# Nineteen Mutants of a Nanobody Against the Exodeoxyribonuclease 7 Small Subunit

The target was the exodeoxyribonuclease 7 small subunit from a Chloroflexota bacterium.

Target sequence: MTDRPLTDLSDDELAGRPFDELVVALQQVVQRLEAGSAGLEESIELYKQGLRLHSACEARLRQAELQISELGRRGVVGAEPEPPSGPADD

Starting nanobody, numbered sequentially along the chain: QVQLAESGGGLVQPGGSLRLSCSASGGFSSIGWVGWYRQAPGKQRELVASIVKGSYETTNYADSVKGRFTISRDNVEKRVYLEMNNLKPEDTAVYYCNALSGLTFYWGQGTQVTVSS

In silico complex, binder last:
């Protein structure tokens, strides 16, 4: 196994990291930007990496939202799938 | 720049216990996330436990080790531990410490755990 900076990971590799790790990494980017000690070029790079981390986290949350909505429709409604409107007979 | 070193592996009988330790050059005070991975022969590497630095020290475990393994940090932030109880042959693997320091992912060299009767 080889040590790897965030900039060396592809977007797919980044998306495969544990979710809590991605959140910690994003927090570290934000903390570095808020501290104001980075130069302009370093700050731009940090911001770009922050966008990548944000996108990875957002994609994982969207997948979870879709799974939750699917479970809710199956478990709560109980009606035949794909009737044209509202509650049964309504 | 961070060097991780695992220790505490060995041969143990089923039902036994081991405590793995991970040290980091410079300690863990600036390290926000630490995970223990394992890889058995012919299997994919899997995350078994992780700990997030913070006021409440959030931990997560793989279902296969939940209730048997405990990840923790020491009070002086020099080491991270994995306490493994009620060990089973299926826990036989090389165990790796993995840490996020700054924006770099670091790995140790691994320590062998063998559970055999």
């Amino acid at each position: 196994m080889t040590d790897r900076p965030l900039t060396d990971l592809s977007d797919d590799e980044l998306a495969g990291r544990p979710f809590d790790e991605l959140v910690v990494a994003l927090q570290q980017v934000v903390q570095r930007l808020e501290a104001g000690s980075a130069g302009l070029e370093e700050s731009i790079e940090l911001y770009k990496q922050g966008l990548r981390l944000h996108s990875a986290c957002e994609a994982r949350l969207r997948q979870a939202e879709l799974q939750i909505s699917e479970l809710g429709r199956r478990g709560v409604v109980g009606a035949e799938p794909e009737p044209p409107s509202g509650p049964a007979d309504d | 720049q961070v060097q991780l070193a695992e220790s505490g592996g060995g041969l143990v009988q089923p039902g036994g216990s081991l405590r793995l330790s991970c040290s980091a050059s410079g300690g863990f005070s600036s390290i926000g996330w630490v995970g223990w991975y394992r890889q058995a022969p012919g299997k994919q590497r899997e995350l078994v436990a992780s700990i997030v630095k913070g006021s409440y020290e959030t931990t997560n475990y793989a279902d296969s080790v939940k209730g048997r393994f405990t990840i923790s940090r020491d009070n002086v932030e020099k080491r991270v531990y994995l306490e493994m109880n009620n060990l089973k042959p299926e826990d036989t693997a090389v165990y790796y410490c993995n840490a996020l320091s700054g924006l770099t992912f670091y790995w140790g060299q691994g320590t062998q755990v063998t559970v055999s009767s």

Every structure and effect on binding here was computed, so take each as a plausible prediction rather than a measurement.

## 1. L100Q

We begin in the binder's CDR3 loop, where Leu100 rested against Glu21, Val24 and Ala25 on a target helix. With glutamine there, the mutant was predicted to bind far worse, and the starting sequence remained our working design. No reliable pose emerged, so we have no new contacts to inspect. Presumably a polar amide was a poor partner for the nonpolar valine and alanine.

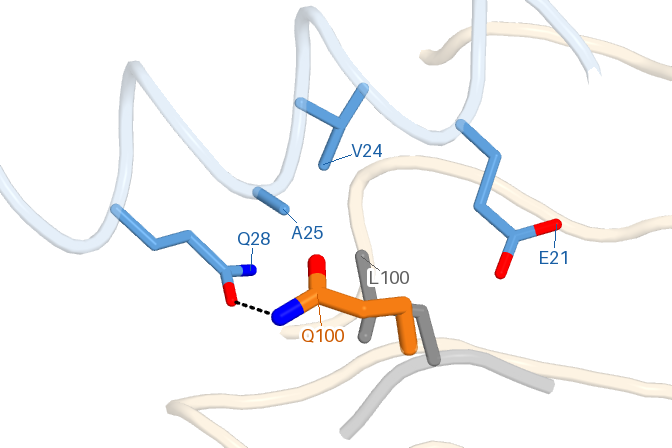
L100Q, with the old side chain in gray, the new one in orange, and target residues Glu21, Val24, Ala25 and Gln28 in blue. In every panel, a dashed line is a polar contact in that particular model; the text goes by what most predictions agree on, which may be fewer bonds.

## 2. L100V

Now take the same leucine, against the same helix, and make it valine. This mutant ranked far worse and could not be placed on the target with confidence. Being hydrophobic was evidently insufficient: valine is shorter and branches closer to the backbone, so it may have lacked the reach.

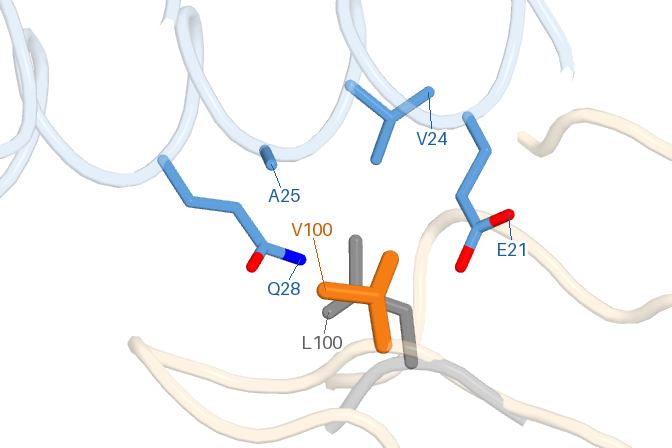
L100V beside target residues Glu21, Val24, Ala25 and Gln28.

## 3. V52L+L103K+T104V

Here three replacements came together. The binder's Val52, in CDR2, touched target Asp20. In CDR3, Thr104 lay against target Pro5, while Leu103 contacted target Leu6 and Val29 and shared a backbone hydrogen bond with Leu6.

The combination was computed to be highly unfavorable, with no dependable pose. A charged lysine among hydrophobic neighbors is one suspect, but we cannot separate the three effects.

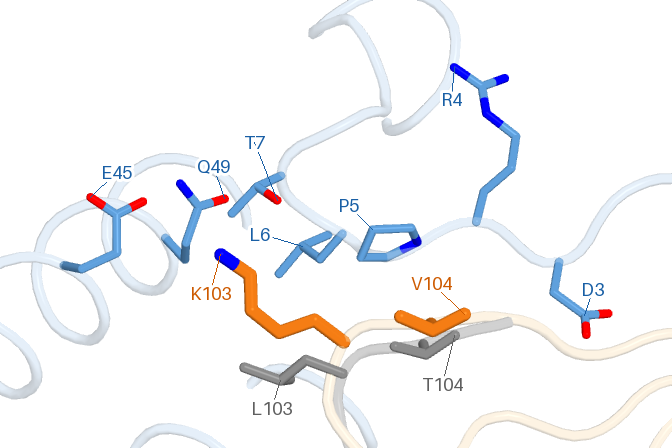
L103K+T104V, with the mutant overlaid on the earlier design's pose, near target residues including Arg4, Pro5 and Leu6.

## 4. S101H

Ser101, in CDR3, only grazed the target's Gln28. With histidine in its place, the mutant ranked about the same, and serine stayed. Histidine also just brushed Gln28, although the binder's Leu103 picked up a contact with target Ala25. This side chain probably contributed little in either form.

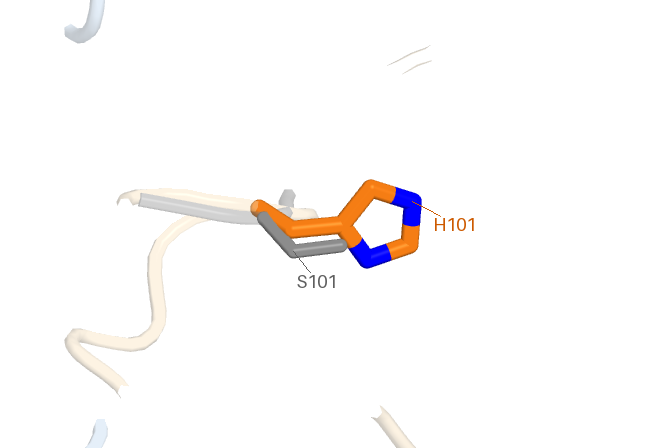
S101H, with no target residue near enough to be drawn.

## 5. L100F+G102A+F105D

Along with Leu100 on the target helix, this mutant changed two other CDR3 residues. Gly102 skimmed target Gln28 and Arg32. Phe105 nestled among target Leu6, Leu9, Arg17 and Glu21, its backbone hydrogen-bonded to that of Arg4.

The result was a far poorer predicted binder, with an uncertain pose. Crowding at position 100 or lost hydrophobic packing at 105 could each have contributed.

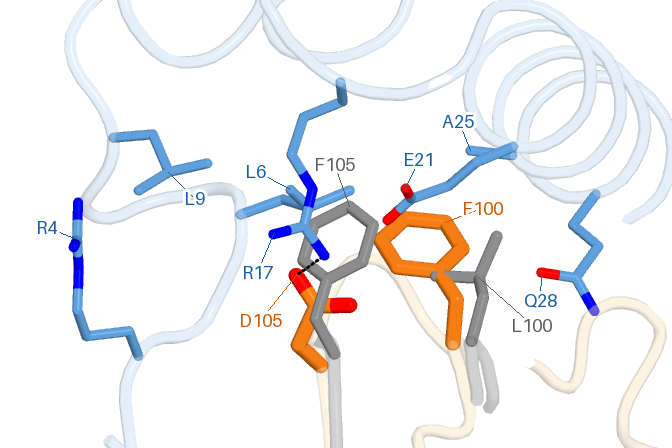
L100F+F105D among target residues Arg4, Leu6, Leu9, Arg17, Glu21, Ala25 and Gln28.

## 6. N98S+L103N+T104Q

Still in CDR3, Asn98 made a hydrogen bond to target Arg17, while Leu103 and Thr104 between them covered target Pro5, Leu6 and Val29. Replacing all three gave a mutant predicted to bind far worse, with no convincing placement. The shorter serine may have missed the arginine, or asparagine may have been too polar for leucine's site; neither was tried alone.

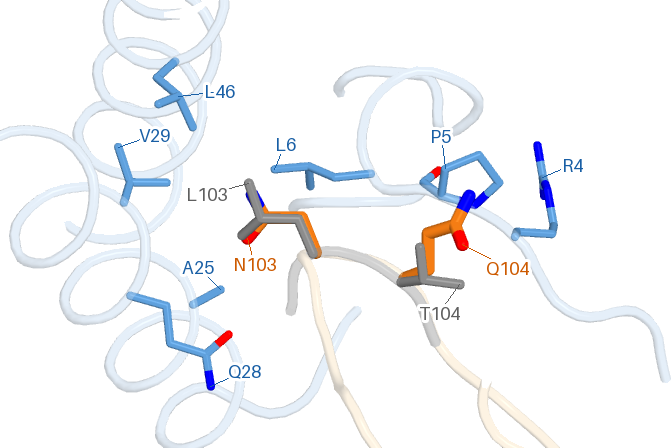
L103N+T104Q, superimposed on the earlier design's pose, with target residues including Pro5, Leu6 and Val29.

## 7. L100N

What about asparagine for Leu100, facing the target's Glu21, Val24 and Ala25? It ranked worse, though the drop was smaller than with glutamine or valine. The pose was again unresolved. Loss of nonpolar contact is a likely cause, but we have no contacts to explain why this penalty was milder.

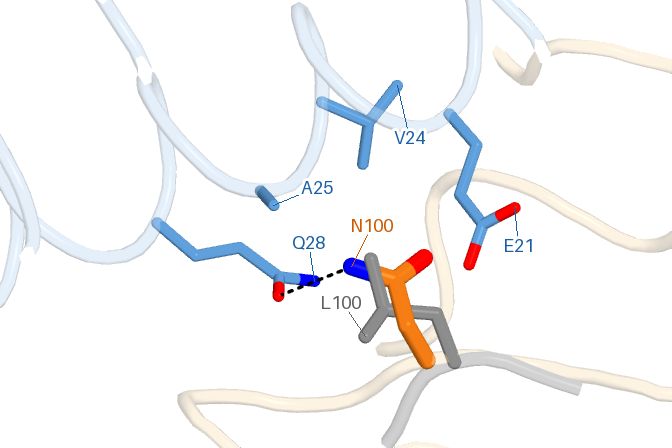
L100N with target residues Glu21, Val24, Ala25 and Gln28.

## 8. L103A+T104I+F105Y

The binder's Leu103, Thr104 and Phe105 ran alongside target Arg4, Pro5 and Leu6, with backbone hydrogen bonds at either end. When they became alanine, isoleucine and tyrosine, the modelled interface deteriorated sharply, leaving no trustworthy pose. Alanine removed hydrophobic bulk, and tyrosine added a hydroxyl that might not have fitted, but the blame cannot be assigned to one replacement.

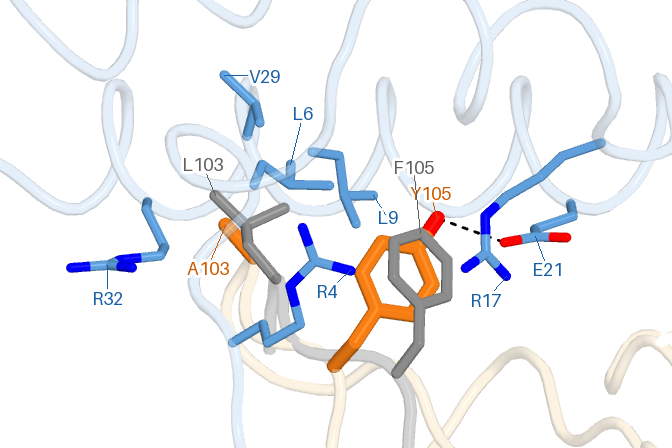
L103A+F105Y with target residues Arg4, Leu6, Leu9, Arg17, Glu21, Val29 and Arg32.

## 9. L100S+T104A+Y106D

This set replaced Leu100 on the target helix, Thr104 against target Pro5, and Tyr106, the CDR3 residue leaning on target Asp3. The mutant ranked far worse, and its position on the target was unclear. Given the single replacements we have seen, losing Leu100 might have sufficed. Putting one aspartate near another could have added repulsion.

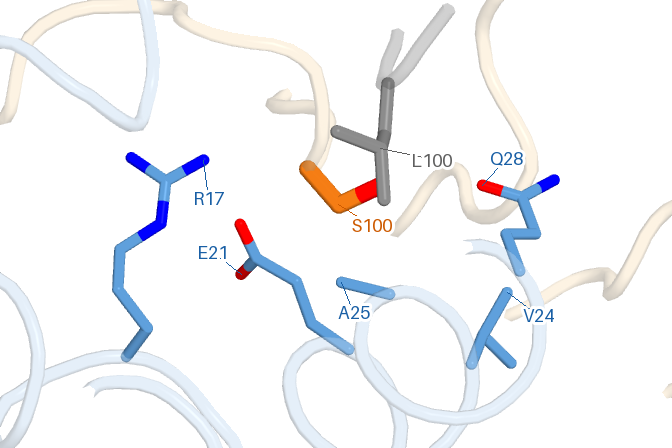
L100S with target residues Arg17, Glu21, Val24, Ala25 and Gln28.

## 10. G102E

The binder's Gly102 had only glancing contact with target Gln28 and Arg32. With glutamate there, the mutant was predicted to bind better and became the working design.

The glutamate itself still hardly touched those residues. The gains appeared next door, where the binder's Leu103 now packed against target Ala25 and Gln28 and made a backbone hydrogen bond to Gln28. Replacing a flexible glycine may have steadied the loop, and a negative charge near Arg32 may have helped even without a salt bridge.

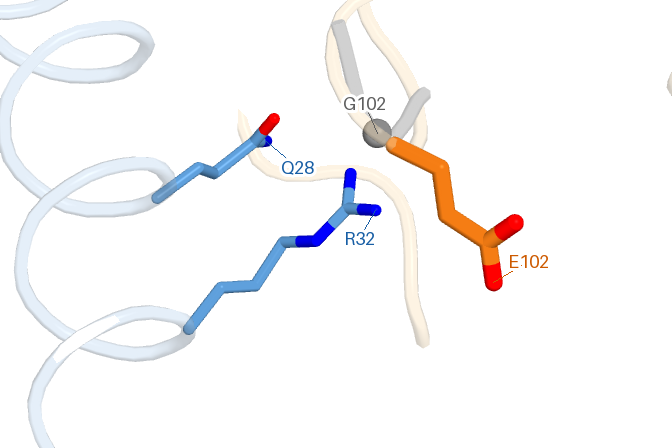
G102E with target residues Gln28 and Arg32.

## 11. T104E

Two positions along, Thr104, which sat against target Pro5, also became glutamate. This replacement was computed to be unfavorable and was dropped. Yet Glu104 kept the Pro5 contact and added target Arg4, while the binder's Val52 reached target Val24. The contacts did not explain the result, a reminder that touching more residues need not improve a prediction.

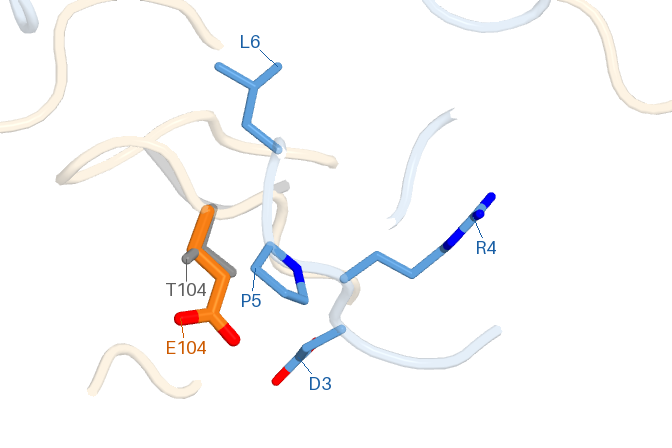
T104E alongside target residues Asp3, Arg4, Pro5 and Leu6.

## 12. L100Y

We return to Leu100, still against target Glu21, Val24 and Ala25, and now exchanged for tyrosine. This was a much poorer predicted binder than the working design, with no credible pose. The ring was perhaps too bulky. Since smaller and more polar residues had also ranked lower, the site seemed to favor leucine's shape as well as its hydrophobicity.

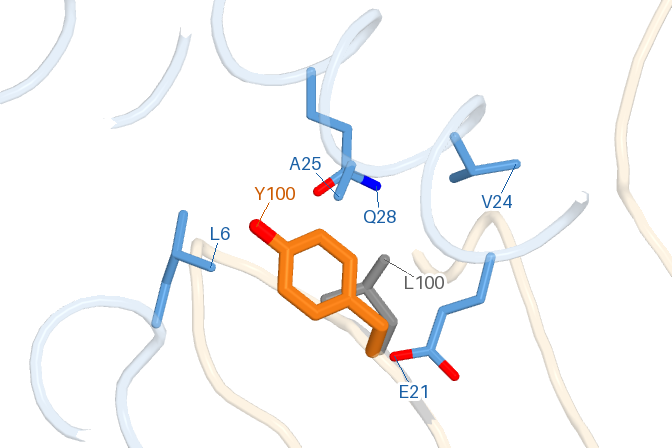
L100Y with target residues Leu6, Glu21, Val24, Ala25 and Gln28.

## 13. Y56G

Tyr56, in CDR2, had no consistent contact with the target. Cutting it back to glycine left predicted binding essentially unchanged, and the working design kept tyrosine. Glycine made no lasting contact either, which suggests that the position lay outside the interface.

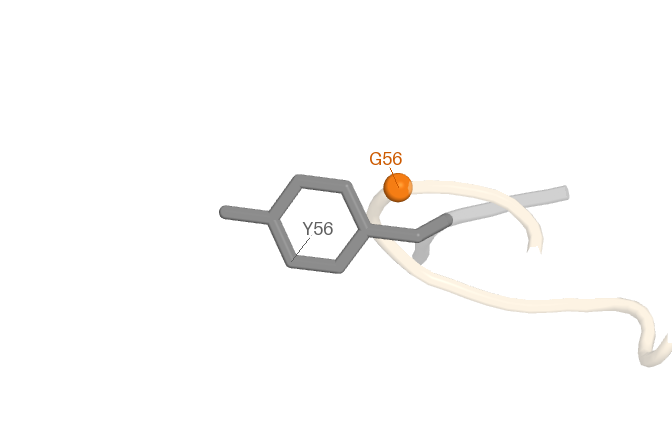
Y56G, with no target residue within drawing range.

## 14. T58R+N98H+F105I

Thr58, in CDR2, scarcely reached target Asp20. In CDR3, Asn98 hydrogen-bonded to target Arg17, and Phe105 sat among target Leu6, Leu9, Arg17 and Glu21. With all three replaced, the modelled interface improved, and this mutant became the working design.

Arg58 formed a salt bridge with Asp20, and His98 preserved the bond to Arg17. Ile105 kept the backbone bond to target Arg4 and the packing, except against Glu21. Meanwhile the binder's Leu100 gained contact with target Leu6, and Leu103 stopped packing against target Leu6 and Arg32. The new charge pair is an attractive explanation, but no mutant isolated it.

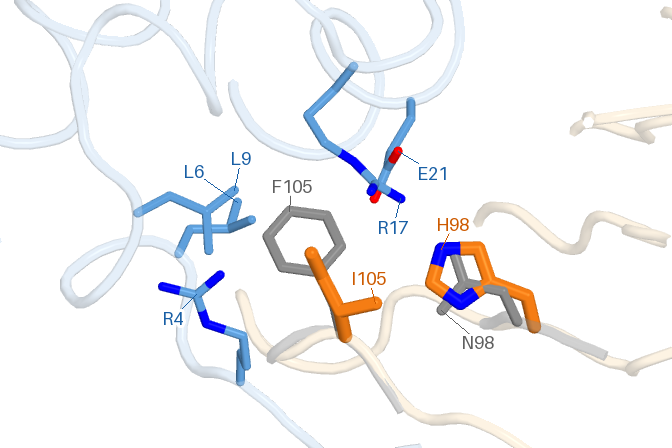
N98H+F105I with target residues Arg4, Leu6, Leu9, Arg17 and Glu21.

## 15. E102L

The binder's Glu102, at the fringe of target Gln28 and Arg32, became leucine. The mutant ranked worse, so glutamate stayed.

Leucine was just as peripheral, but other contacts shifted. The binder's Leu100 lost target Val24, and Leu103 gave up target Ala25 and its backbone bond to Gln28 while gaining Leu6 and Leu46. Binder Ser30 added a backbone bond to Gln28. Perhaps an exposed position suited a charged residue better, helping the loop settle against the helix.

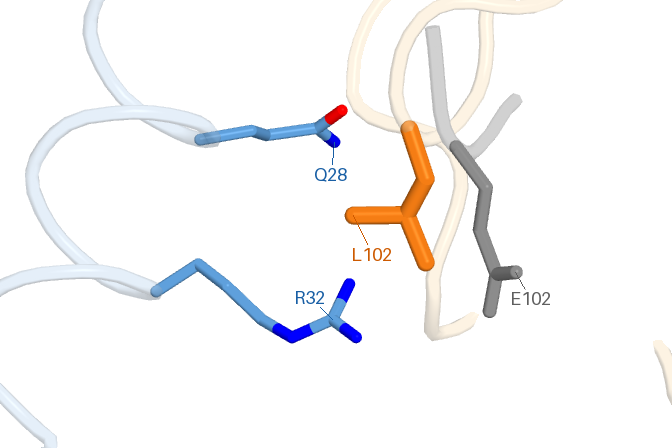
E102L with target residues Gln28 and Arg32.

## 16. L103I

By now the binder's Leu103 lay against target Ala25, Gln28 and Val29, with backbone hydrogen bonds to Leu6 and Gln28. Swapping in its isomer, isoleucine, gave a mutant predicted to bind worse, and leucine was retained. Only the Leu6 bond and the Ala25 contact survived. Moving the branch closer to the backbone probably spoiled the fit along the helix.

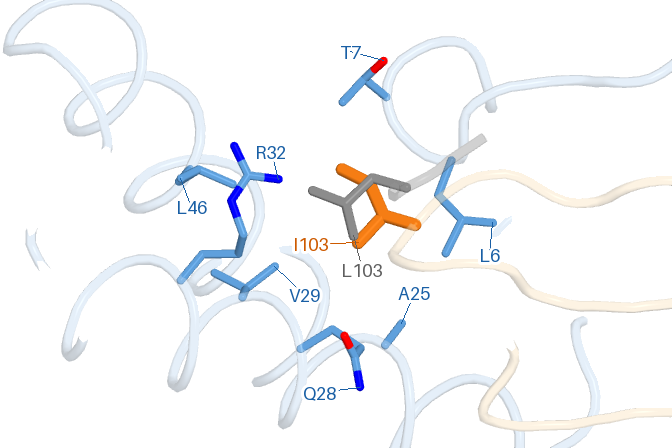
L103I among target residues including Leu6, Ala25, Gln28 and Val29.

## 17. W33Y

Over in CDR1, Trp33 covered target Pro18, Asp20, Glu21 and Val24. Tyrosine there produced a better predicted binder and entered the working design.

Tyr33 lost Pro18 but kept the others. Elsewhere, the binder's framework residue Tyr37 gained a hydrogen bond to target Arg17, and Glu102 gained a backbone bond to target Gln28. The smaller ring may have let the surrounding surfaces sit closer together.

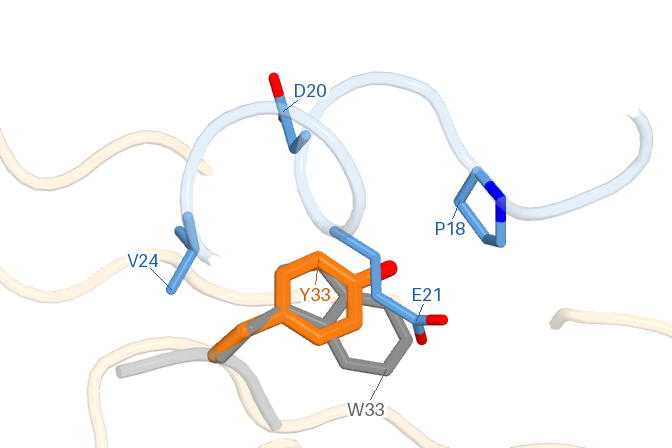
W33Y with target residues Pro18, Asp20, Glu21 and Val24.

## 18. I105D

In this working design, Ile105 contacted target Leu6, Arg17 and Glu21 and paired its backbone with Arg4. Replacing it with aspartate was computed to be strongly unfavorable, and isoleucine stayed.

Asp105 kept the backbone bond and formed a salt bridge with Arg17, but it lost the packing and sat close to the negative Glu21. The binder's Tyr37 switched its hydrogen bond from Arg17 to Glu21, His98 came against Glu21, and Leu100 gained a backbone bond to target Gln28. Repulsion and lost hydrophobic contact likely outweighed those gains.

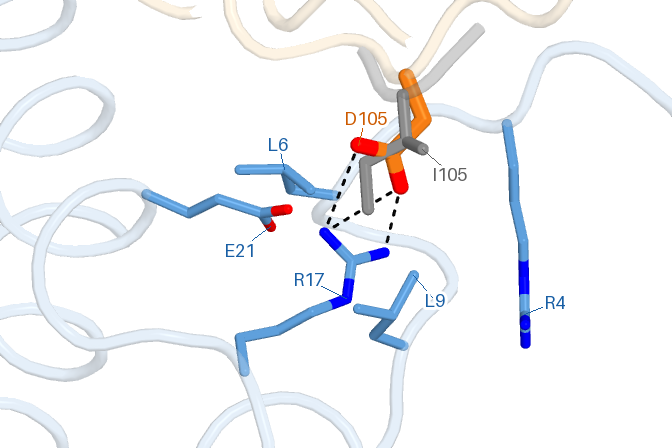
I105D with target residues Arg4, Leu6, Leu9, Arg17 and Glu21.

## 19. G32W+I105V+Y106F

Gly32, in CDR1, lightly brushed target Val24. Ile105 occupied its site by target Leu6, Arg17 and Glu21, and Tyr106 rested on target Asp3. The triple mutant ranked worse and was set aside.

Trp32 spread across target Val24, Gln28 and Gln31, the binder's Val52 also reached Val24, and Phe106 held on to Asp3. Val105, however, kept only its backbone bond to target Arg4. Underfilling that site may have cost more than tryptophan supplied, although the effects were not separated.

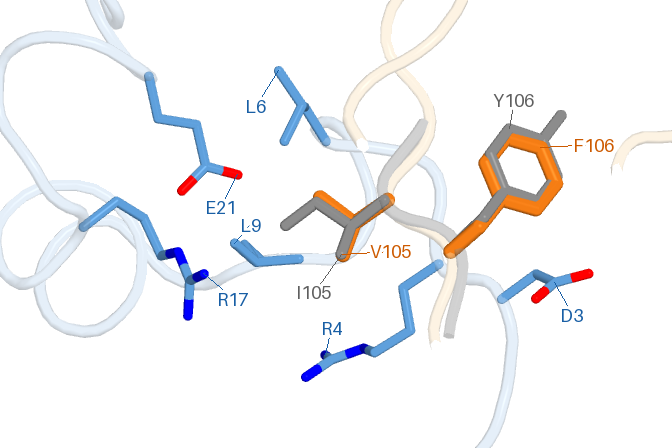
I105V+Y106F with target residues Asp3, Arg4, Leu6, Leu9, Arg17 and Glu21.

## What the predictions favored

The best design overall carried W33Y+T58R+N98H+G102E+F105I. It ranked far better than the start, and its interface was predicted with moderate confidence.

Final sequence: QVQLAESGGGLVQPGGSLRLSCSASGGFSSIGYVGWYRQAPGKQRELVASIVKGSYERTNYADSVKGRFTISRDNVEKRVYLEMNNLKPEDTAVYYCHALSELTIYWGQGTQVTVSS

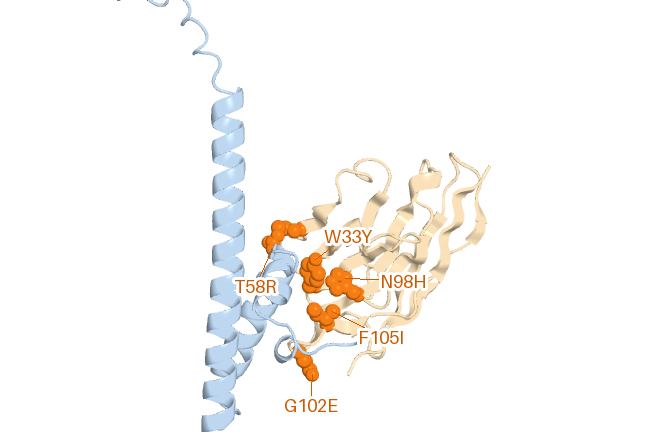
The whole final complex, with the target in pale blue, the binder in pale orange, and side chains that differ from the start as orange spheres.

So what did this target want from a binder? Above all, the predictions favored a CDR3 that paired its backbone with target Arg4 and Leu6 and presented well-fitted hydrophobic side chains. That meant leucine at binder position 100, against target Glu21, Val24 and Ala25, and leucine at 103, against target Ala25, Gln28 and Val29. Position 105 suited a substantial nonpolar residue, isoleucine or phenylalanine, beside target Leu6 and Arg17.

Around that core, the predictions favored tyrosine over tryptophan at binder position 33, and glutamate at 102. The binder's Arg58 paired with target Asp20, and His98 ended up hydrogen-bonded to target Glu21, though both were tested only together with Ile105. The framework also took part, with Tyr37 on target Arg17, Leu47 on target Pro18, and Trp107 on target Met1 and Asp3.

The predictions argued against polar, shorter or aromatic residues at binder position 100, and against leucine at 102, isoleucine at 103 and glutamate at 104. They also strongly disfavored aspartate at 105, where reaching the target's Arg17 meant sitting beside its Glu21.